# Side-chain replacements in a minibinder against a PqqD family protein

Target, a PqqD family protein from Megasphaera massiliensis: MEYKVVYDWIKDKKPLNKALKSKDNQDLLIVCSSSLDIYYFNTTAALILKAANGKNTVDEIKKMFLMRFEVDESQLETDLVDTIRDLQWKNLIVLEA

Starting binder, 90 residues: MSSEIKLAERVFRRIIYARRELGGEEEAKALKRESKVFYHSGNRQLYAIFMWVIEPLEDPDEDDEDYELDKEILRRAFRKYLRRKRREEQ

The site lies mostly on the target's strands, facing binder helices 3 and 4. On helix 3, W52 rests against target K21, S22, K23 and I30, and R44 pairs with target D27. On helix 4, I73 covers target C32 and I38, while D70 pairs with target K21 and K23.

All structures and changes in binding here are predicted, not measured. The template is the best design so far, and residues belong to the binder unless marked as the target's.

## Variant 1

With K32→R, Q45→R, I54→V and R76→V, predicted binding worsens sharply. In the template, Q45 lies against target Y40 and R76 against target L36, while K32 and I54 make no lasting contact. The variant has no reliable pose, so disruption at 45 or 76 is only an inference.

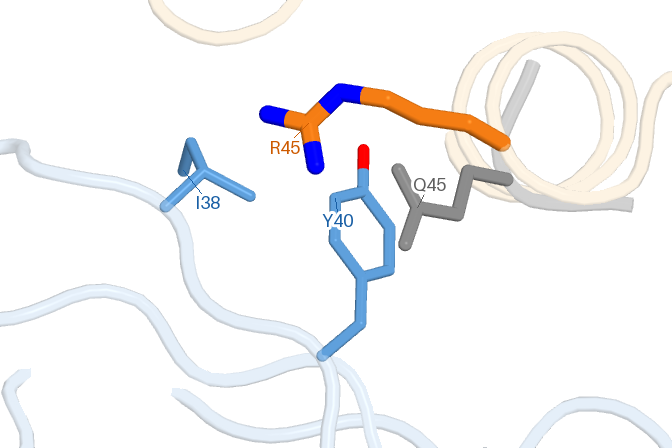
Q45→R overlaid on the template's pose near target I38 and Y40, with the old side chain gray, the new one orange and target residues blue. In every panel, a dashed line is a polar contact in that particular model; only those that persist from model to model count as bonds in the text.

## Variant 2

If the binder takes E55→Q and I73→T, its complex is expected to form much less readily. E55 only grazes target N25, but I73 covers target C32 and I38. No dependable pose emerges, possibly because the smaller, polar threonine suits that nonpolar patch poorly.

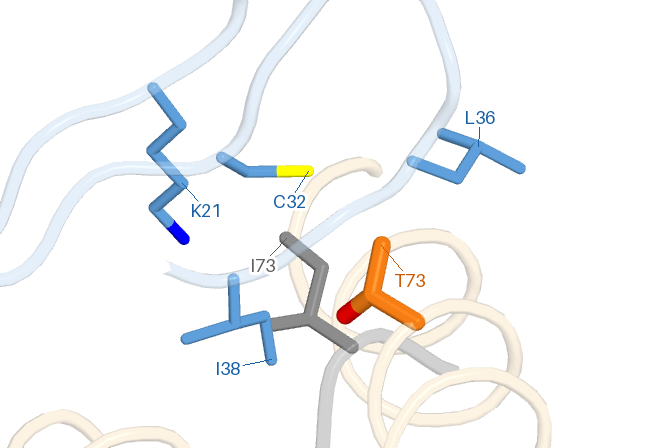
I73→T beside target K21, C32, L36 and I38.

## Variant 3

The pair A48→L and E55→D falls far below the template in the prediction. A48 fits against target N25 and I30, where leucine may lack room, and aspartate shortens the reach toward target N25. The new contacts cannot be assigned.

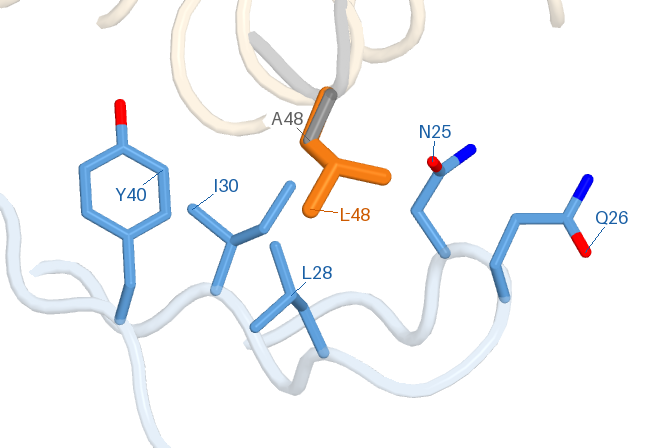
A48→L overlaid on the template's pose near target N25, L28, I30 and Y40.

## Variant 4

Against the template, the D59→E, P60→F variant is predicted to bind tighter. Neither position holds a target contact before or after, but the pose shifts. Y39 gains a hydrogen bond to target D27, and both Y39 and R44 settle against target L28. R44 loses its salt bridge, A48 leaves target N25, and W52 leaves target S22.

Removing a rigid proline from the loop after helix 3 may let the helices reseat, though neither replacement is isolated. This variant becomes the template.

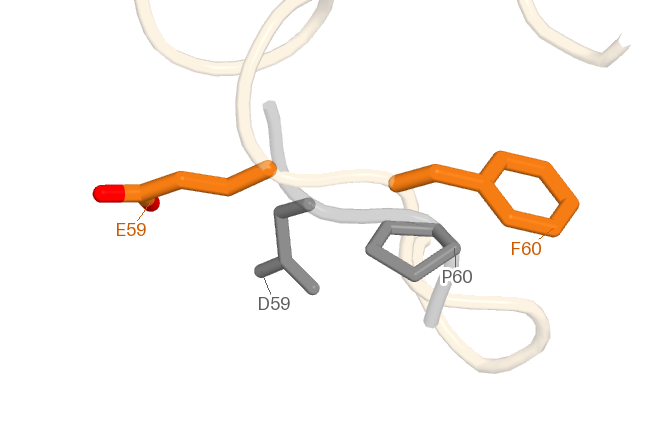
D59→E and P60→F, with the old binder overlaid on the new pose and no target residue near enough to draw.

## Variant 5

With Y39→L, R44→K, Y47→H and A77→Q, modelled binding worsens greatly. In the template, Y39 and Y47 hydrogen-bond to target D27 and N25 respectively, and join R44 around target L28. A77 skims target I38. No clear pose remains, plausibly because both tyrosines are gone.

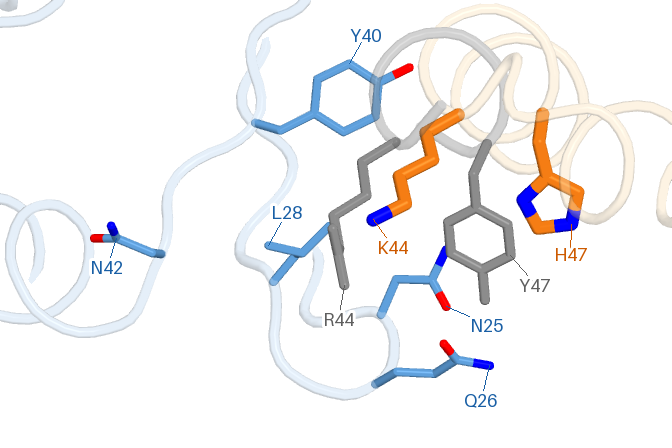
Y47→H and R44→K beside target N25, Q26, L28 and Y40.

## Variant 6

Given Q45→I, Y47→F, E55→Q and I73→Y, the complex is predicted to form far less readily. Isoleucine cannot reproduce the Q45 side-chain bond to the backbone of target I38, and phenylalanine has no hydroxyl for target N25, which E55 also bonds. Tyrosine may crowd the I73 site on target C32, L36 and I38, but the pose is too uncertain to tell.

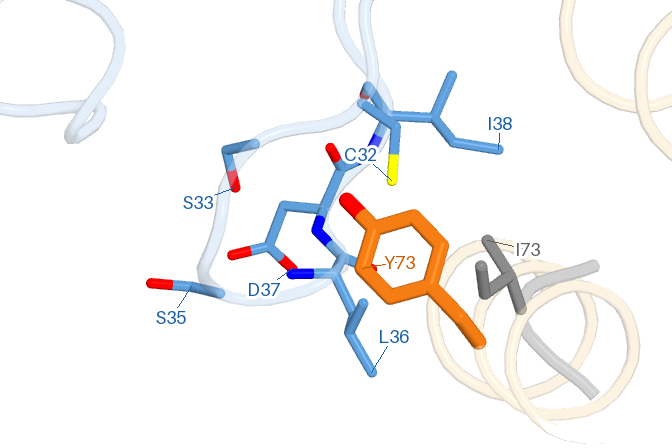
I73→Y overlaid on the template's pose near target C32, L36 and I38.

## Variant 7

The pair I49→M and R76→Q underperforms the template by a wide computed margin. I49 brushes target I38, and R76 lies along target L36. Glutamine gives up length and charge, while methionine changes the shape at 49. Either might explain the lack of a settled pose.

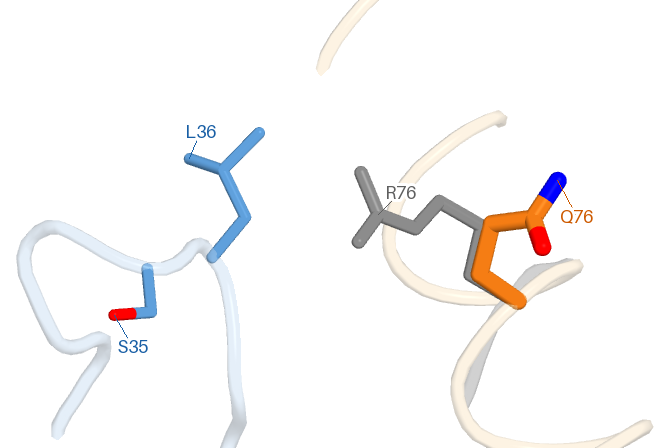
R76→Q overlaid on the template's pose near target S35 and L36.

## Variant 8

The Y39→K, R44→S variant is predicted to bind much more weakly than the template. Both original side chains cover target L28, with Y39 also bonding to target D27 and R44 reaching target Y40. The variant cannot be placed reliably, perhaps because losing a ring and a long side chain uncovers that leucine.

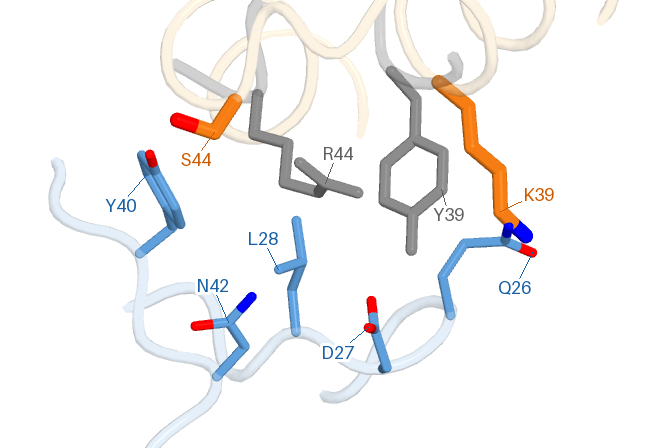
R44→S and Y39→K overlaid on the template's pose near target D27, L28 and Y40.

## Variant 9

With I49→W and D70→E, predicted binding drops steeply, leaving no trustworthy pose. Tryptophan adds considerable bulk where I49 just reaches target I38. Glutamate keeps the charge of D70, but its extra length may misalign the salt bridge to target K21.

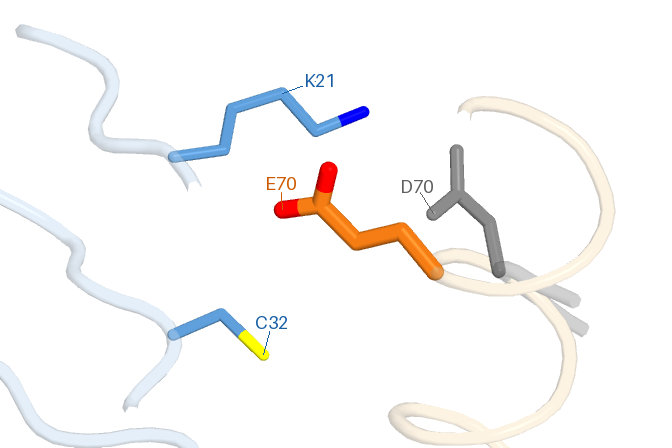
D70→E overlaid on the template's pose near target K21 and C32.

## Variant 10

If the binder takes K36→A, Y47→E, E55→D and D70→Y, the modelled complex forms much less readily. The set removes the ring lying on target N25, Q26 and L28, along with the charge paired with target K21. It also shortens side chains touching target Q26 and N25. With the pose unresolved, the ring and charge are plausible causes.

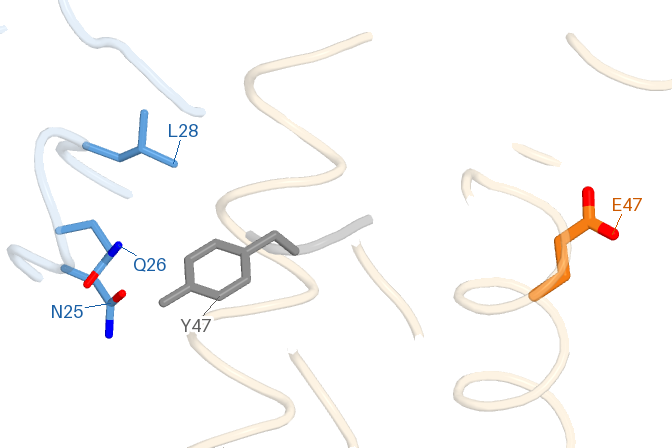
Y47→E overlaid on the template's pose near target N25, Q26 and L28.

## Variant 11

The pair M51→F and E55→D stands far below the template in predicted binding. Both original residues meet target N25, M51 by packing and E55 by a hydrogen bond. A rigid ring and a shorter acid may fit there poorly, though no firm pose shows this.

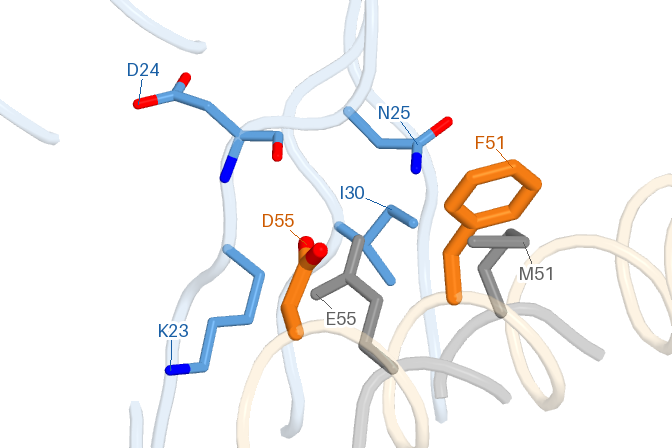
M51→F and E55→D beside target K23, D24, N25 and I30.

## Variant 12

Compared with the template, the A48→L, M51→Q variant is expected to bind far more weakly. A48 sits on target I30 and M51 on target N25, and their replacements cannot be located with confidence. A second loss involving L48 suggests limited space, although it has company both times.

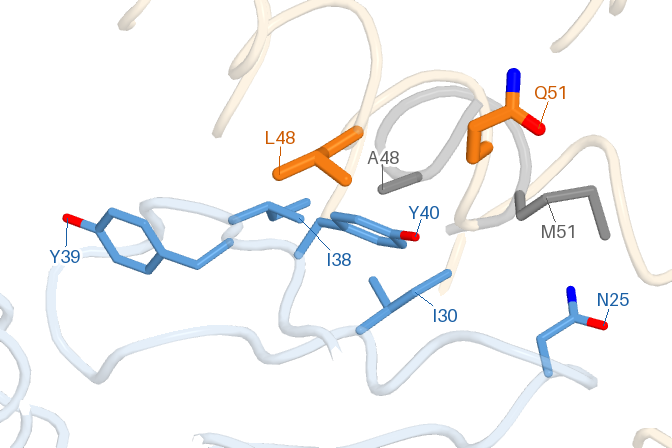
A48→L and M51→Q beside target N25, I30, I38 and Y40.

## Variant 13

With K36→Y, E55→K, I73→V and R76→K, computed binding worsens severely, with no convincing pose. K36 grazes target Q26, and E55 bonds to target N25. The helix 4 replacements are conservative, but both trim side chains touching target L36, which may loosen the packing.

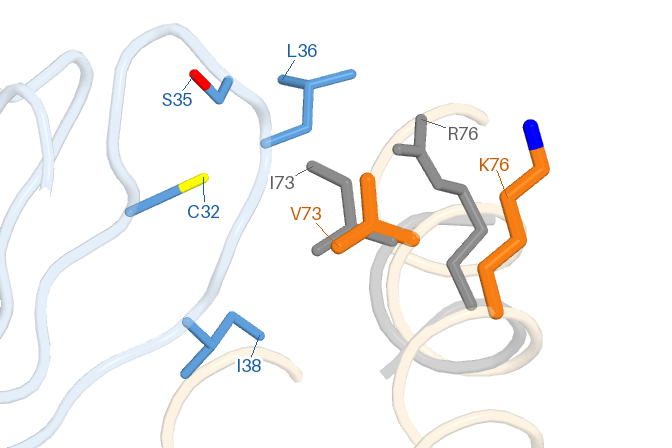
I73→V and R76→K overlaid on the template's pose near target C32, L36 and I38.

## Variant 14

Given Q45→V, I49→L, E55→K and P56→I, the complex is predicted to form about as readily. V45 gives up contacts with target I38 and Y40, while L49 meets target I38 more fully. K55 trades the bond to target N25 for one to the backbone of target D24, and lies along target K23 and I30. Position 56 still only skims target K23.

Elsewhere, Y47 and A48 gain packing as Y39 and R44 leave target L28. Gains and losses appear to cancel, and the template stays.

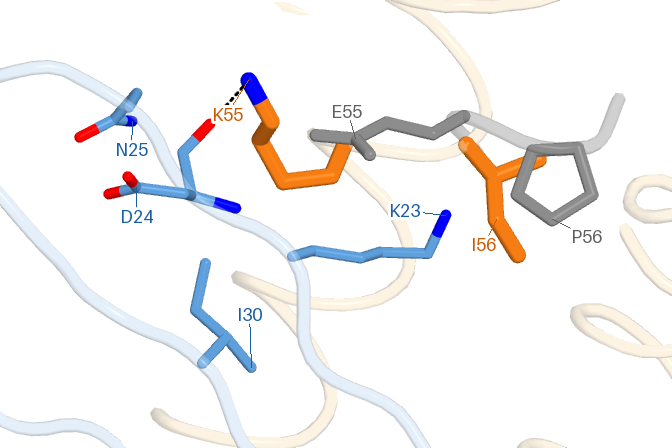
E55→K and P56→I beside target K23, D24, N25 and I30.

## Variant 15

The set E21→F, R44→K, Q45→Y and E72→Y outperforms the template in the prediction. Y72 reaches target L36, which E72 does not, and K44 preserves the packing against target L28 and Y40. Y45 loses the backbone bond to target I38 and touches only lightly, while position 21 stays off the interface.

R76 gains a hydrogen bond to the backbone of target L36 and a salt bridge to target D37, and A48 meets target Y40. Better anchoring of helix 4 may explain the gain. All four replacements carry forward.

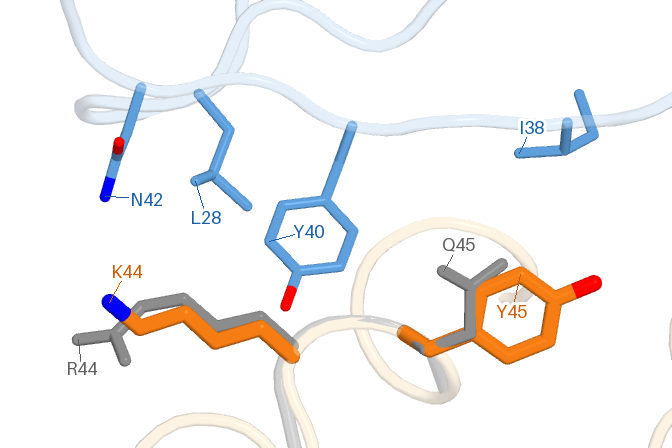
R44→K and Q45→Y beside target L28, I38, Y40 and N42.

## Variant 16

With Y45→W and Y47→W, predicted binding worsens greatly. W45 turns light contacts into packing against target Y40 and a hydrogen bond to the backbone of target I38. W47 still covers target N25 and L28 but loses the hydrogen bond to the former. That loss may matter, but the contacts do not explain so large a drop.

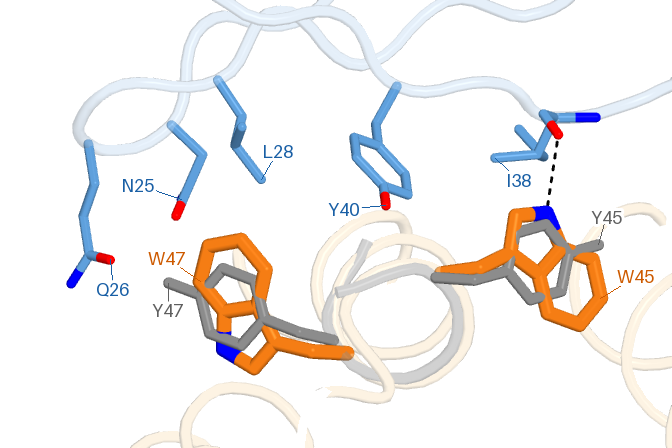
Y47→W and Y45→W beside target N25, L28, I38 and Y40.

## Variant 17

If the binder takes K32→R and E55→S, its complex is expected to form more readily. Position 32 stays off the interface, and position 55 merely moves from grazing target K23 and D24 to grazing target N25.

The benefit seems indirect and centred on target D27, which gains a salt bridge from K36 and a hydrogen bond from Y47, while Y39 switches from bonding to packing against it. Y47 leaves target N25, and Y72 eases off target L36. This variant becomes the template.

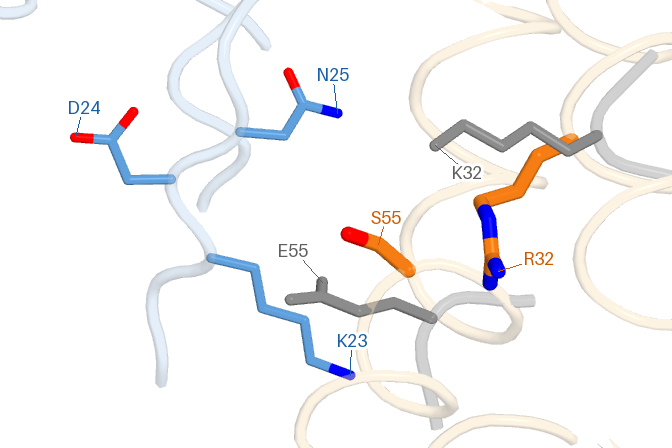
E55→S and K32→R, shown with target K23, D24 and N25.

## Variant 18

The set Y47→I, I49→V, Y72→I and I73→G falls far short of the template in modelled binding, with no assured pose. Isoleucine at 47 cannot hydrogen-bond to target D27, and valine offers target I38 less surface. Glycine removes the side chain covering target C32, L36 and I38 and may destabilize helix 4. Y72 has little contact to lose.

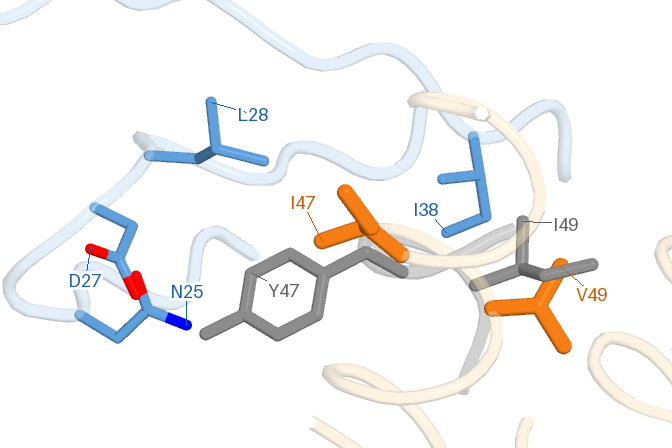
Y47→I and I49→V overlaid on the template's pose near target D27, L28 and I38.

## Variant 19

Against the template, the F12→L, Y47→F variant is predicted to bind much more weakly, and its pose is undetermined. Phenylalanine keeps the ring that lies on target D27 and L28 but lacks the hydroxyl that bonds to the aspartate. This suggests the hydroxyl matters, although F12, with no stable target contact, could be supporting the fold.

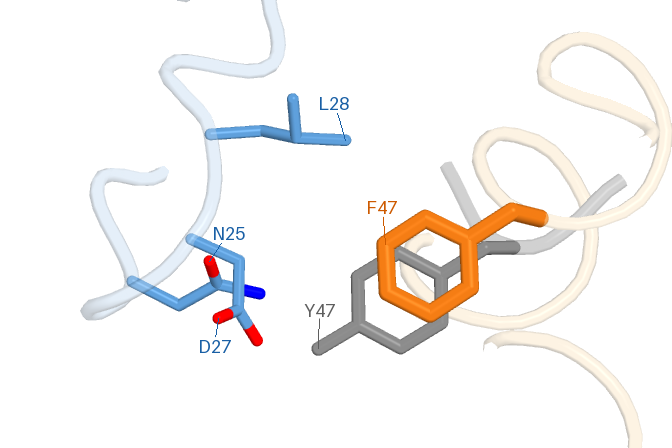
Y47→F overlaid on the template's pose near target N25, D27 and L28.

## What the target asks of a binder

Variant 17 is the best design, with a confidently modelled interface and far better predicted binding than the start. It carries E21→F, K32→R, R44→K, Q45→Y, E55→S, D59→E, P60→F and E72→Y.

Final sequence: MSSEIKLAERVFRRIIYARRFLGGEEEAKALRRESKVFYHSGNKYLYAIFMWVISPLEEFDEDDEDYELDKYILRRAFRKYLRRKRREEQ

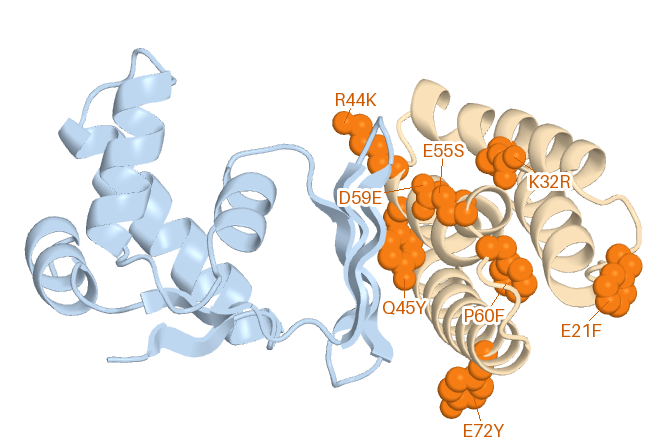
The final complex, with the target pale blue, the binder pale orange and side chains that differ from the start as orange spheres.

The predictions favor a nonpolar centre: small A48 against target I30 and Y40, aliphatic I49 on target I38, and I73 across target C32, L36 and I38. W52 spreads over target K21 to K23, I30 to C32 and I38, though it is never varied.

On one flank they favor tyrosines at 39 and 47 over target D27 and L28, positive K36 beside that aspartate, and a long side chain at 44 on target Y40. Along helix 4 they favor complementary charges, with D70 facing target K21 and K23, and R76 and K80 facing target D37.

Every variant combines replacements, so single-position rules remain inferences. The predicted gains come from changes at or beyond the interface's edge, and argue for leaving its anchors intact: avoid enlarging A48, reshaping I73, or replacing Y39, Y47, D70 or R76, even with similar side chains.